# Side-chain changes in a nanobody against a bacterial DUF1844 domain-containing protein

Target sequence: MKKDSRPFDSAQGRPEAGDPRPKEPKLPPVDFTTFILSLASSVQVHLGLIANPATGKPEKNLELAKQTIDLLGLMEEKTKGNLTSDEGQILQHILHDLRIQFVEAKQ

Starting nanobody, numbered sequentially rather than by an antibody scheme: DVQLVESGGGLVHPGGSLRLSCAASGRTFYIYYMGWFRQAPGKDREFVAAIVLLSGTTYYADSVQGRFTISRDNDKNSVYLQMNSLKPEDTAVYYCAAEGTYLEDGRLIPEEYWGRGTQVTVSS

Structure prediction before any mutation:
Amino acid sequence: MKKDSRPFDSAQGRPEAGDPRPKEPKLPPVDFTTFILSLASSVQVHLGLIANPATGKPEKNLELAKQTIDLLGLMEEKTKGNLTSDEGQILQHILHDLRIQFVEAKQ
Amino acid sequence: DVQLVESGGGLVHPGGSLRLSCAASGRTFYIYYMGWFRQAPGKDREFVAAIVLLSGTTYYADSVQGRFTISRDNDKNSVYLQMNSLKPEDTAVYYCAAEGTYLEDGRLIPEEYWGRGTQVTVSS
């Protein structure tokens, strides 16, 4: 039987009095915000706003961009009531911005 | 802002190997492409290799296909370039590059970042 656990968390569970818990290297992202940004950057690639470095040229795929925006919208709906205020505002602003960028890319 | 730090350059003989590393750090960004460009003296900077961090899809310049391998470690926001069967023509400054999205005031801003470069010299 295998356990999916992080040894670093268990190894550093004993802080000294008045001392903060041992600091692990933190990934810069708060997990939800970074995940949303990963999807948003994918949309921007498919809108042609981020070029392929191998060719130096944008590669539009507006159907995939639309699908990914719709996924973010679904995530907003399914996470309603479970986001921090900051997370909710960030997702709302990202969706708003991507939808505008999508309309602009269709022209 | 995003900072890219390269390491692993050096001097090797033809046929030798080197491994370059590039680590990205910063706040409120996501990198979609990460990769390597190189510039030999007197030449234009040229594409070497890139990887899509989310999917792992890789791209290589024809001149390095089969000899160089790009890989990623998303936990460390890092990419590596394993360079095998090195030739004198591979001598250049190798630059780490990243392209992604920066979030500022609720806006998504596509950004391109470059490292300072690491020298690779292949010589007898």

All structures and outcomes described here are computed predictions, and none has been measured.

## Tyr30→Leu, Tyr32→Trp and Tyr33→Phe

Carrying Tyr30→Leu, Tyr32→Trp and Tyr33→Phe, the binder is predicted to bind far more weakly than the starting design, which remains the baseline. In the original CDR1 loop, Tyr30 lies against target Leu37 and Ser38, Tyr32 against target Ser41, Ser42 and Val45 on the same helix, and Tyr33 against target loop residues Ile50, Asn52 and Pro53. The mutant cannot be placed reliably on the target, and the effects of the three changes cannot be separated.

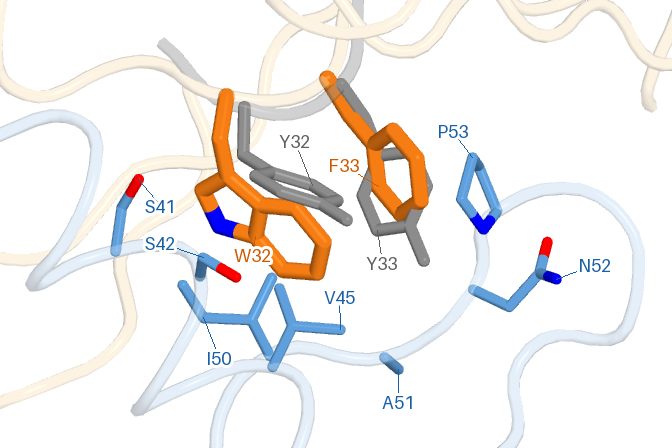
Tyr33→Phe and Tyr32→Trp are overlaid on the baseline pose near target Ser41, Val45, Ile50 and Pro53, with old side chains gray, new ones orange and target residues blue. Only one of the repeated predictions is pictured each time, with dashes for its possible hydrogen bonds; the description keeps to bonds found in a majority of the models.

## Leu108→Lys

The Leu108→Lys change is predicted to be strongly affinity-lowering and is not kept. Leu108, in CDR3, nestles among target Ala40, Ile94 and Leu98 and makes a backbone hydrogen bond with target Asp97. No dependable pose emerges with lysine, plausibly because its charge is costly to bury in this nonpolar patch.

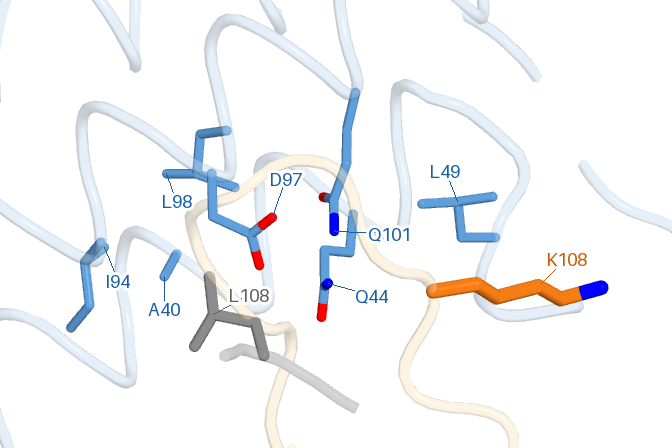
Leu108→Lys is overlaid on the baseline pose among target Ala40, Ile94, Asp97 and Leu98.

## Gly26→Glu, Thr28→Ser and Tyr33→Gly

The mutant with Gly26→Glu, Thr28→Ser and Tyr33→Gly loses predicted affinity, so the baseline stands. Within CDR1, Gly26 has no lasting contact and Thr28 only grazes target Leu37. Removing the Tyr33 ring from target Ile50, Asn52 and Pro53 is the likeliest cause, although that change is not isolated and the new pose is uncertain.

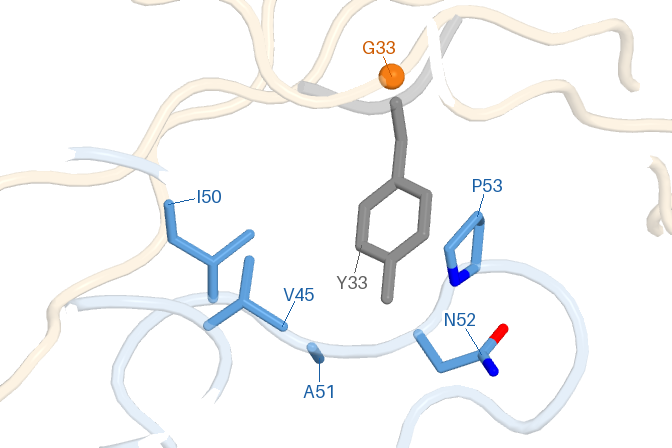
Tyr33→Gly is overlaid on the baseline pose beside target Ile50, Asn52 and Pro53.

## Tyr32→Arg, Tyr59→Leu and Leu108→Phe

For the binder carrying Tyr32→Arg, Tyr59→Leu and Leu108→Phe, modelled association is heavily disfavored relative to the baseline. The changes put a charge near target Val45, take a CDR2 ring away from target Asn52 and Ala54, and add bulk against target Ile94 and Leu98. Any of these could be responsible, and no reliable pose is available to distinguish them.

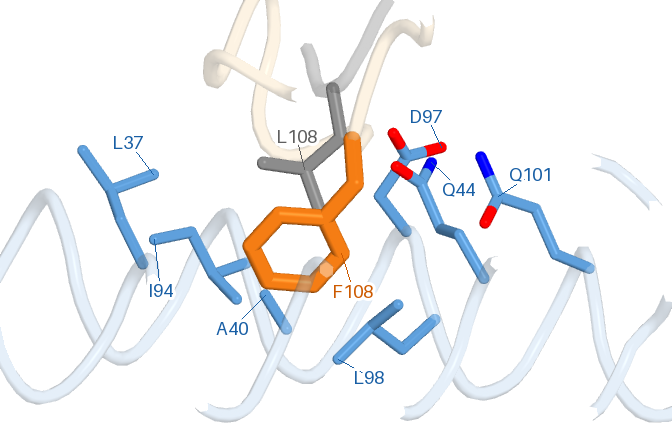
Leu108→Phe is overlaid on the baseline pose near target Ala40, Ile94 and Leu98.

## Tyr30→Trp, Tyr32→His and Tyr59→Gln

With Tyr30→Trp, Tyr32→His and Tyr59→Gln, the nanobody is expected to be a much weaker binder than the baseline. Tryptophan enlarges the ring facing target Leu37 and Ser38, histidine offers target Val45 a smaller, more polar partner, and glutamine removes the aromatic surface beside target Asn52 and Ala54. The binding geometry is unresolved, and none of the changes is kept.

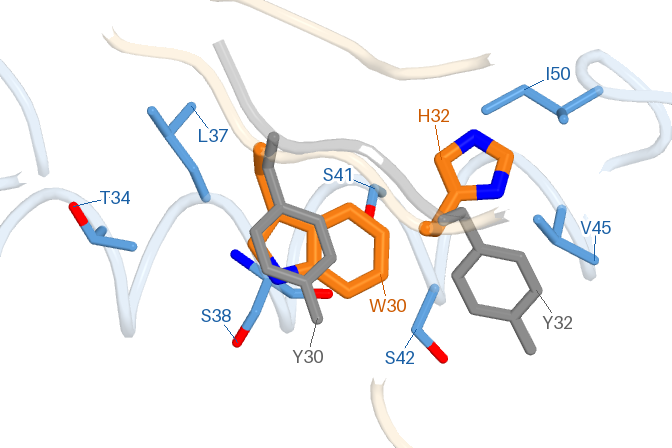
Tyr30→Trp and Tyr32→His are overlaid on the baseline pose along target Leu37, Ser38, Ser41 and Val45.

## Tyr30→Thr, Leu103→Gln and Arg107→His

The combination of Tyr30→Thr, Leu103→Gln and Arg107→His is computed to be sharply affinity-lowering and is discarded. Tyr30 and CDR3 Leu103 both cover target Leu37, and Leu103 also reaches target Ile90 and Ile94. Binder Arg107 merely brushes target Asp97. Poorer coverage of the hydrophobic residues could explain the loss, but the mutant has no settled pose to confirm it.

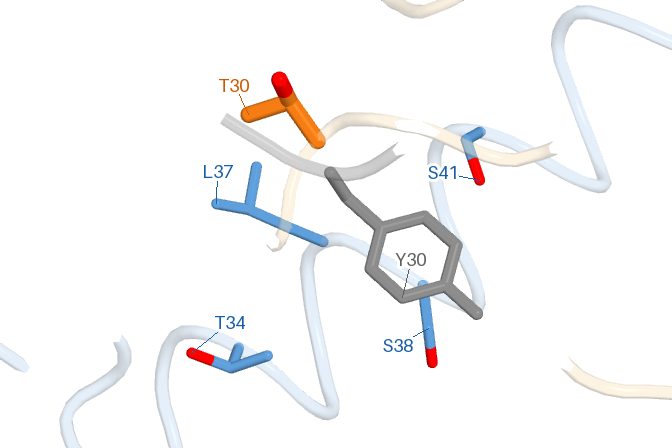
Tyr30→Thr is overlaid on the baseline pose near target Thr34, Leu37 and Ser38.

## Tyr32→Phe

The Tyr32→Phe mutant gains a great deal of predicted affinity and becomes the baseline. Phenylalanine keeps the contacts with target Ser41, Ser42 and Val45 and adds Ser38. Only a hydroxyl is removed, which suggests that this group crowds the helix or is costly to bury there.

The pose also shifts. Binder Tyr33 trades packing against target Ile50 and Asn52 for contact with Ala51, including a hydrogen bond to its backbone. Framework Phe37 reaches target Gly56, while binder Thr101 stops packing against target Ser41. The gain may partly reflect this rearrangement.

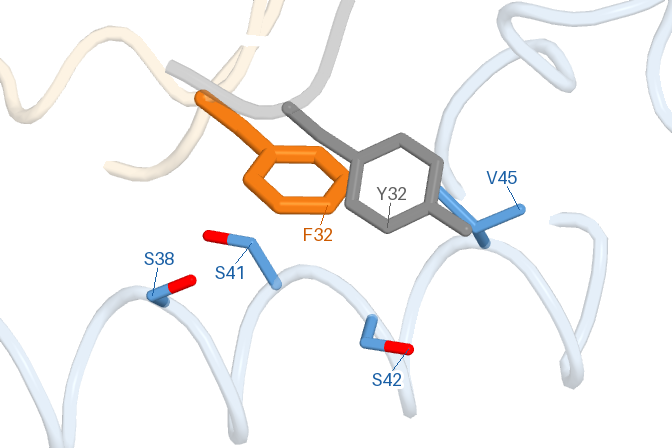
Tyr32→Phe is shown with target Ser38, Ser41, Ser42 and Val45.

## Phe29→Glu, Thr57→Ser and Glu99→Phe

With Phe29→Glu, Thr57→Ser and Glu99→Phe, predicted association is strongly disfavored relative to the new baseline, which is retained. The binder adopts a different pose, with CDR3 position 99 moving from target Ile50 to Thr34 and Leu37. Binder positions 29 and 57, previously without stable contacts, now skim target Ile50 and Asp97, respectively. These contacts do not reveal which change drives the move.

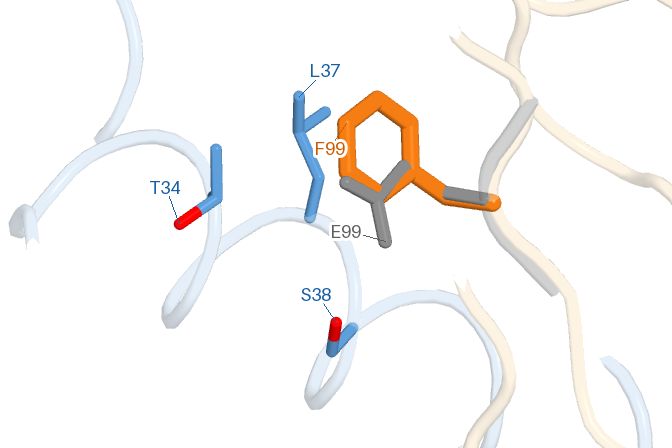
Glu99→Phe is shown near target Thr34, Leu37 and Ser38, with the baseline binder overlaid on the new pose.

## Leu108→Tyr

Carrying Leu108→Tyr, the binder is expected to bind far more weakly than the baseline. The baseline leucine rests on target Ile94 and Leu98, with backbone hydrogen bonds to Asp97 and Gln101. Tyrosine yields no trustworthy pose. Its rigid, hydroxyl-tipped ring may fit the patch poorly and push the backbone away from those partners.

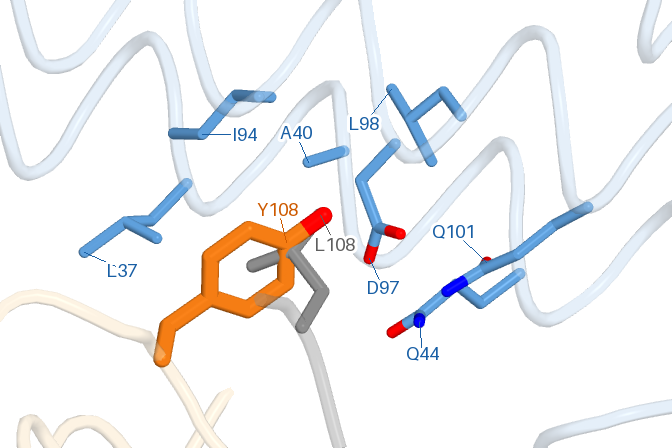
Leu108→Tyr is overlaid on the baseline pose among target Ile94, Asp97, Leu98 and Gln101.

## Tyr33→Ile

The Tyr33→Ile change is modelled as strongly affinity-lowering, and tyrosine stays. Isoleucine is hydrophobic, but it can neither hydrogen-bond through its side chain to target Ala51 nor present a flat ring to target Pro53. The mutant's placement is uncertain, but the result suggests that hydrophobicity alone is insufficient here.

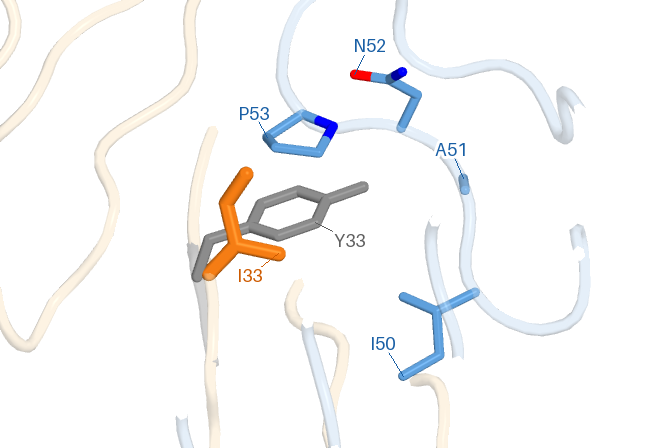
Tyr33→Ile is overlaid on the baseline pose beside target Ala51 and Pro53.

## Tyr59→Arg

The Tyr59→Arg mutant loses much of its predicted affinity and is set aside. In the baseline, Tyr59 lies against target Pro53 and Ala54. These small nonpolar residues offer no countercharge, so they probably suit a ring better than a flexible, charged arginine. No well-defined complex is obtained.

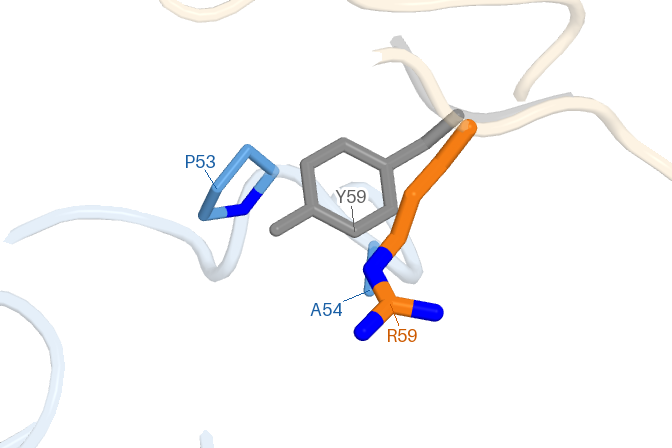
Tyr59→Arg is overlaid on the baseline pose beside target Pro53 and Ala54.

## Tyr30→Phe, Tyr59→Arg and Leu103→Met

For the binder carrying Tyr30→Phe, Tyr59→Arg and Leu103→Met, computed association is far less favorable than for the baseline. Tyr30 originally meets target Leu37 and Ser38, and Leu103 lightly touches target Ile90 and Ile94; their replacements cannot be located reliably. Arg59 is damaging alone and could account for the result, leaving the two conservative changes unjudged.

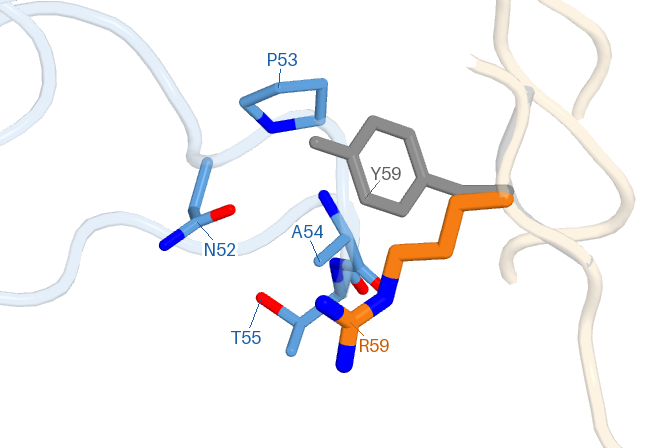
Tyr59→Arg is overlaid on the baseline pose near target Asn52, Pro53, Ala54 and Thr55.

## Tyr33→Arg

With Tyr33→Arg, the nanobody is predicted to be a much weaker binder than the baseline. Arginine can donate hydrogen bonds, yet it gives no convincing pose. Tyrosine may suit this site because one rigid side chain both covers target Pro53 and holds a hydroxyl at the backbone of target Ala51.

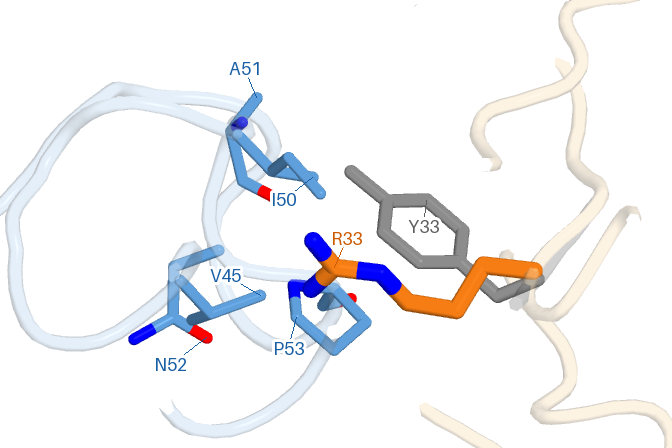
Tyr33→Arg is overlaid on the baseline pose near target Ile50, Ala51 and Pro53.

## Phe32→Leu, Leu103→Ser and Leu108→Lys

Together, Phe32→Leu, Leu103→Ser and Leu108→Lys are predicted to be severely affinity-lowering and are not kept. They remove the ring spanning target Ser38 to Val45, shorten the side chain near target Ile90, and again bring a charge to target Ile94 and Leu98. Given its earlier effect, the lysine may suffice, though the pose is undetermined.

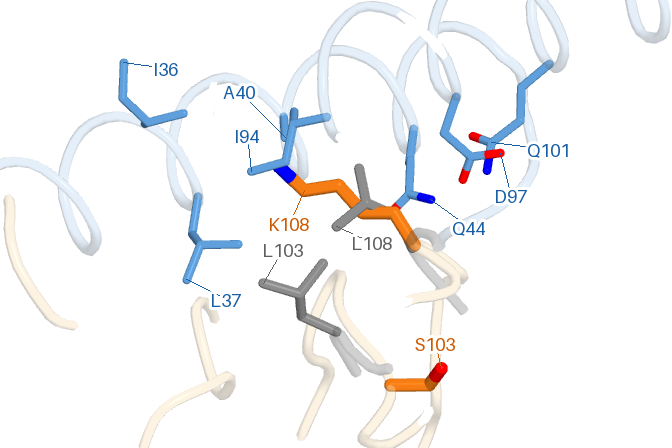
Leu108→Lys and Leu103→Ser are overlaid on the baseline pose near target Leu37, Ala40 and Ile94.

## Leu103→Gly, Gly106→Val and Leu108→Lys

The mutant with Leu103→Gly, Gly106→Val and Leu108→Lys loses predicted affinity by a wide margin, leaving the baseline unchanged. Binder Gly106 only skirts target His93 and Asp97, and Leu103 is similarly peripheral. Lys108 is again a likely cause, although adding and removing glycines could also reshape CDR3. The mutant cannot be positioned with confidence.

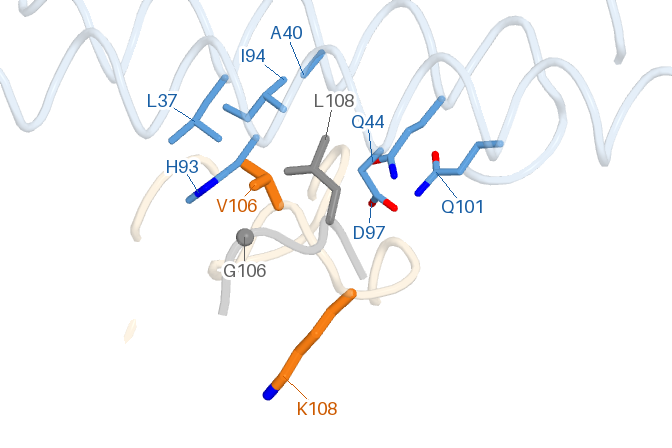
Leu108→Lys and Gly106→Val are overlaid on the baseline pose near target His93, Ile94 and Asp97.

## Val52→Ile, Ser55→Tyr and Glu99→His

For the binder carrying Val52→Ile, Ser55→Tyr and Glu99→His, predicted association is favored over the baseline, and all three changes are carried forward. In CDR2, Ser55 has no persistent contact, whereas Tyr55 lies against target Ser38 and hydrogen-bonds to it. Ile52 grazes target Pro53 just as valine does. His99 only brushes target Ile50 and Ala51, where glutamate packs against Ile50. The new tyrosine contact is a plausible source of the gain, but removing a charge beside a nonpolar residue may also help.

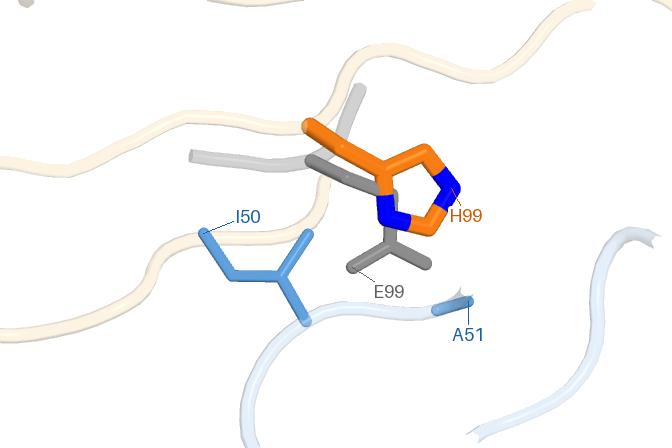
Glu99→His is shown with target Ile50 and Ala51.

## Ile52→Val, His99→Phe and Gly100→Ala

Carrying Ile52→Val, His99→Phe and Gly100→Ala, the nanobody is predicted to be a stronger binder than the baseline and replaces it. Phe99 packs against target Ile50 and Ala51, the restored Val52 now rests on target Pro53, and Ala100, like glycine, makes only glancing contact with target Ile50. Elsewhere, binder Thr101 gains a hydrogen bond to target Ser41, and binder Tyr30 loses its packing against target Ser38.

A nonpolar ring plausibly suits this part of the target loop, but its contribution is not isolated. Phe99 also occurs in the much poorer mutant containing Glu29 and Ser57, so either those changes cause that loss or the ring's value depends on its surroundings.

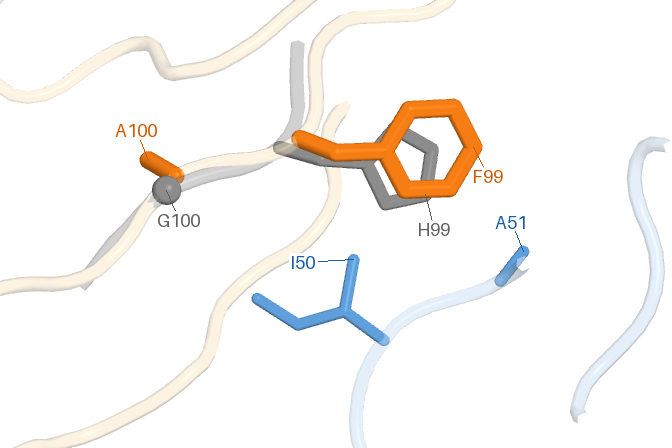
His99→Phe and Gly100→Ala are shown with target Ile50 and Ala51.

## The resulting design and the target's preferences

The best design overall has this sequence: DVQLVESGGGLVHPGGSLRLSCAASGRTFYIFYMGWFRQAPGKDREFVAAIVLLYGTTYYADSVQGRFTISRDNDKNSVYLQMNSLKPEDTAVYYCAAFATYLEDGRLIPEEYWGRGTQVTVSS

It differs from the start by Tyr32→Phe, Ser55→Tyr, Glu99→Phe and Gly100→Ala. Its predicted binding is far better, and its interface is modelled with confidence.

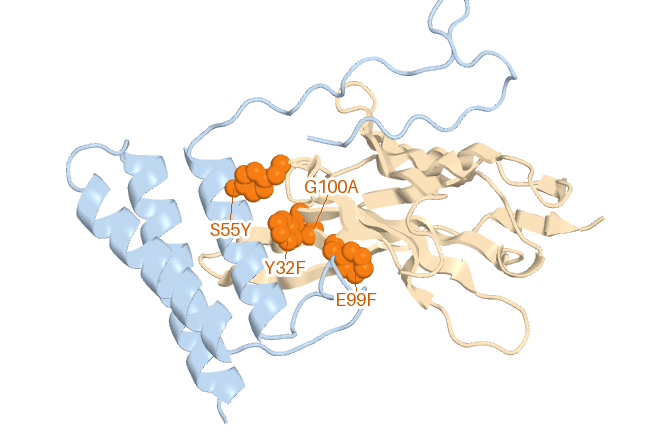
The whole final complex is shown with the target pale blue, the binder pale orange and the side chains that differ from the start as orange spheres.

Along the target helix from Thr34 to Val45, the predictions favor mostly nonpolar cover. The clearest preference is for phenylalanine over tyrosine at binder position 32. Binder Phe29 and Tyr30 cover target Leu37, binder Leu54 meets target Thr34, and binder Thr101 hydrogen-bonds to target Ser41 and Gln44. The case for Tyr55 is less certain, since it arrives with other changes and is not among the final design's main contacts.

At the target loop from Ile50 to Gly56, the predictions favor aromatic side chains. Binder Tyr33 supplies a ring and a hydrogen bond to the target backbone, and Tyr59 covers target Pro53 and Ala54. Binder Phe99, Ala50, Val52 and framework Phe37 and Phe47 complete the packing. Against target Ala40, Ile94 and Leu98, the favored residue is leucine at binder position 108, with backbone hydrogen bonds to target Gln44, Asp97 and Gln101.

The predictions argue most directly against arginine at binder position 33 or 59, isoleucine at 33, and lysine or tyrosine at 108, each of which alone causes a large loss of computed affinity.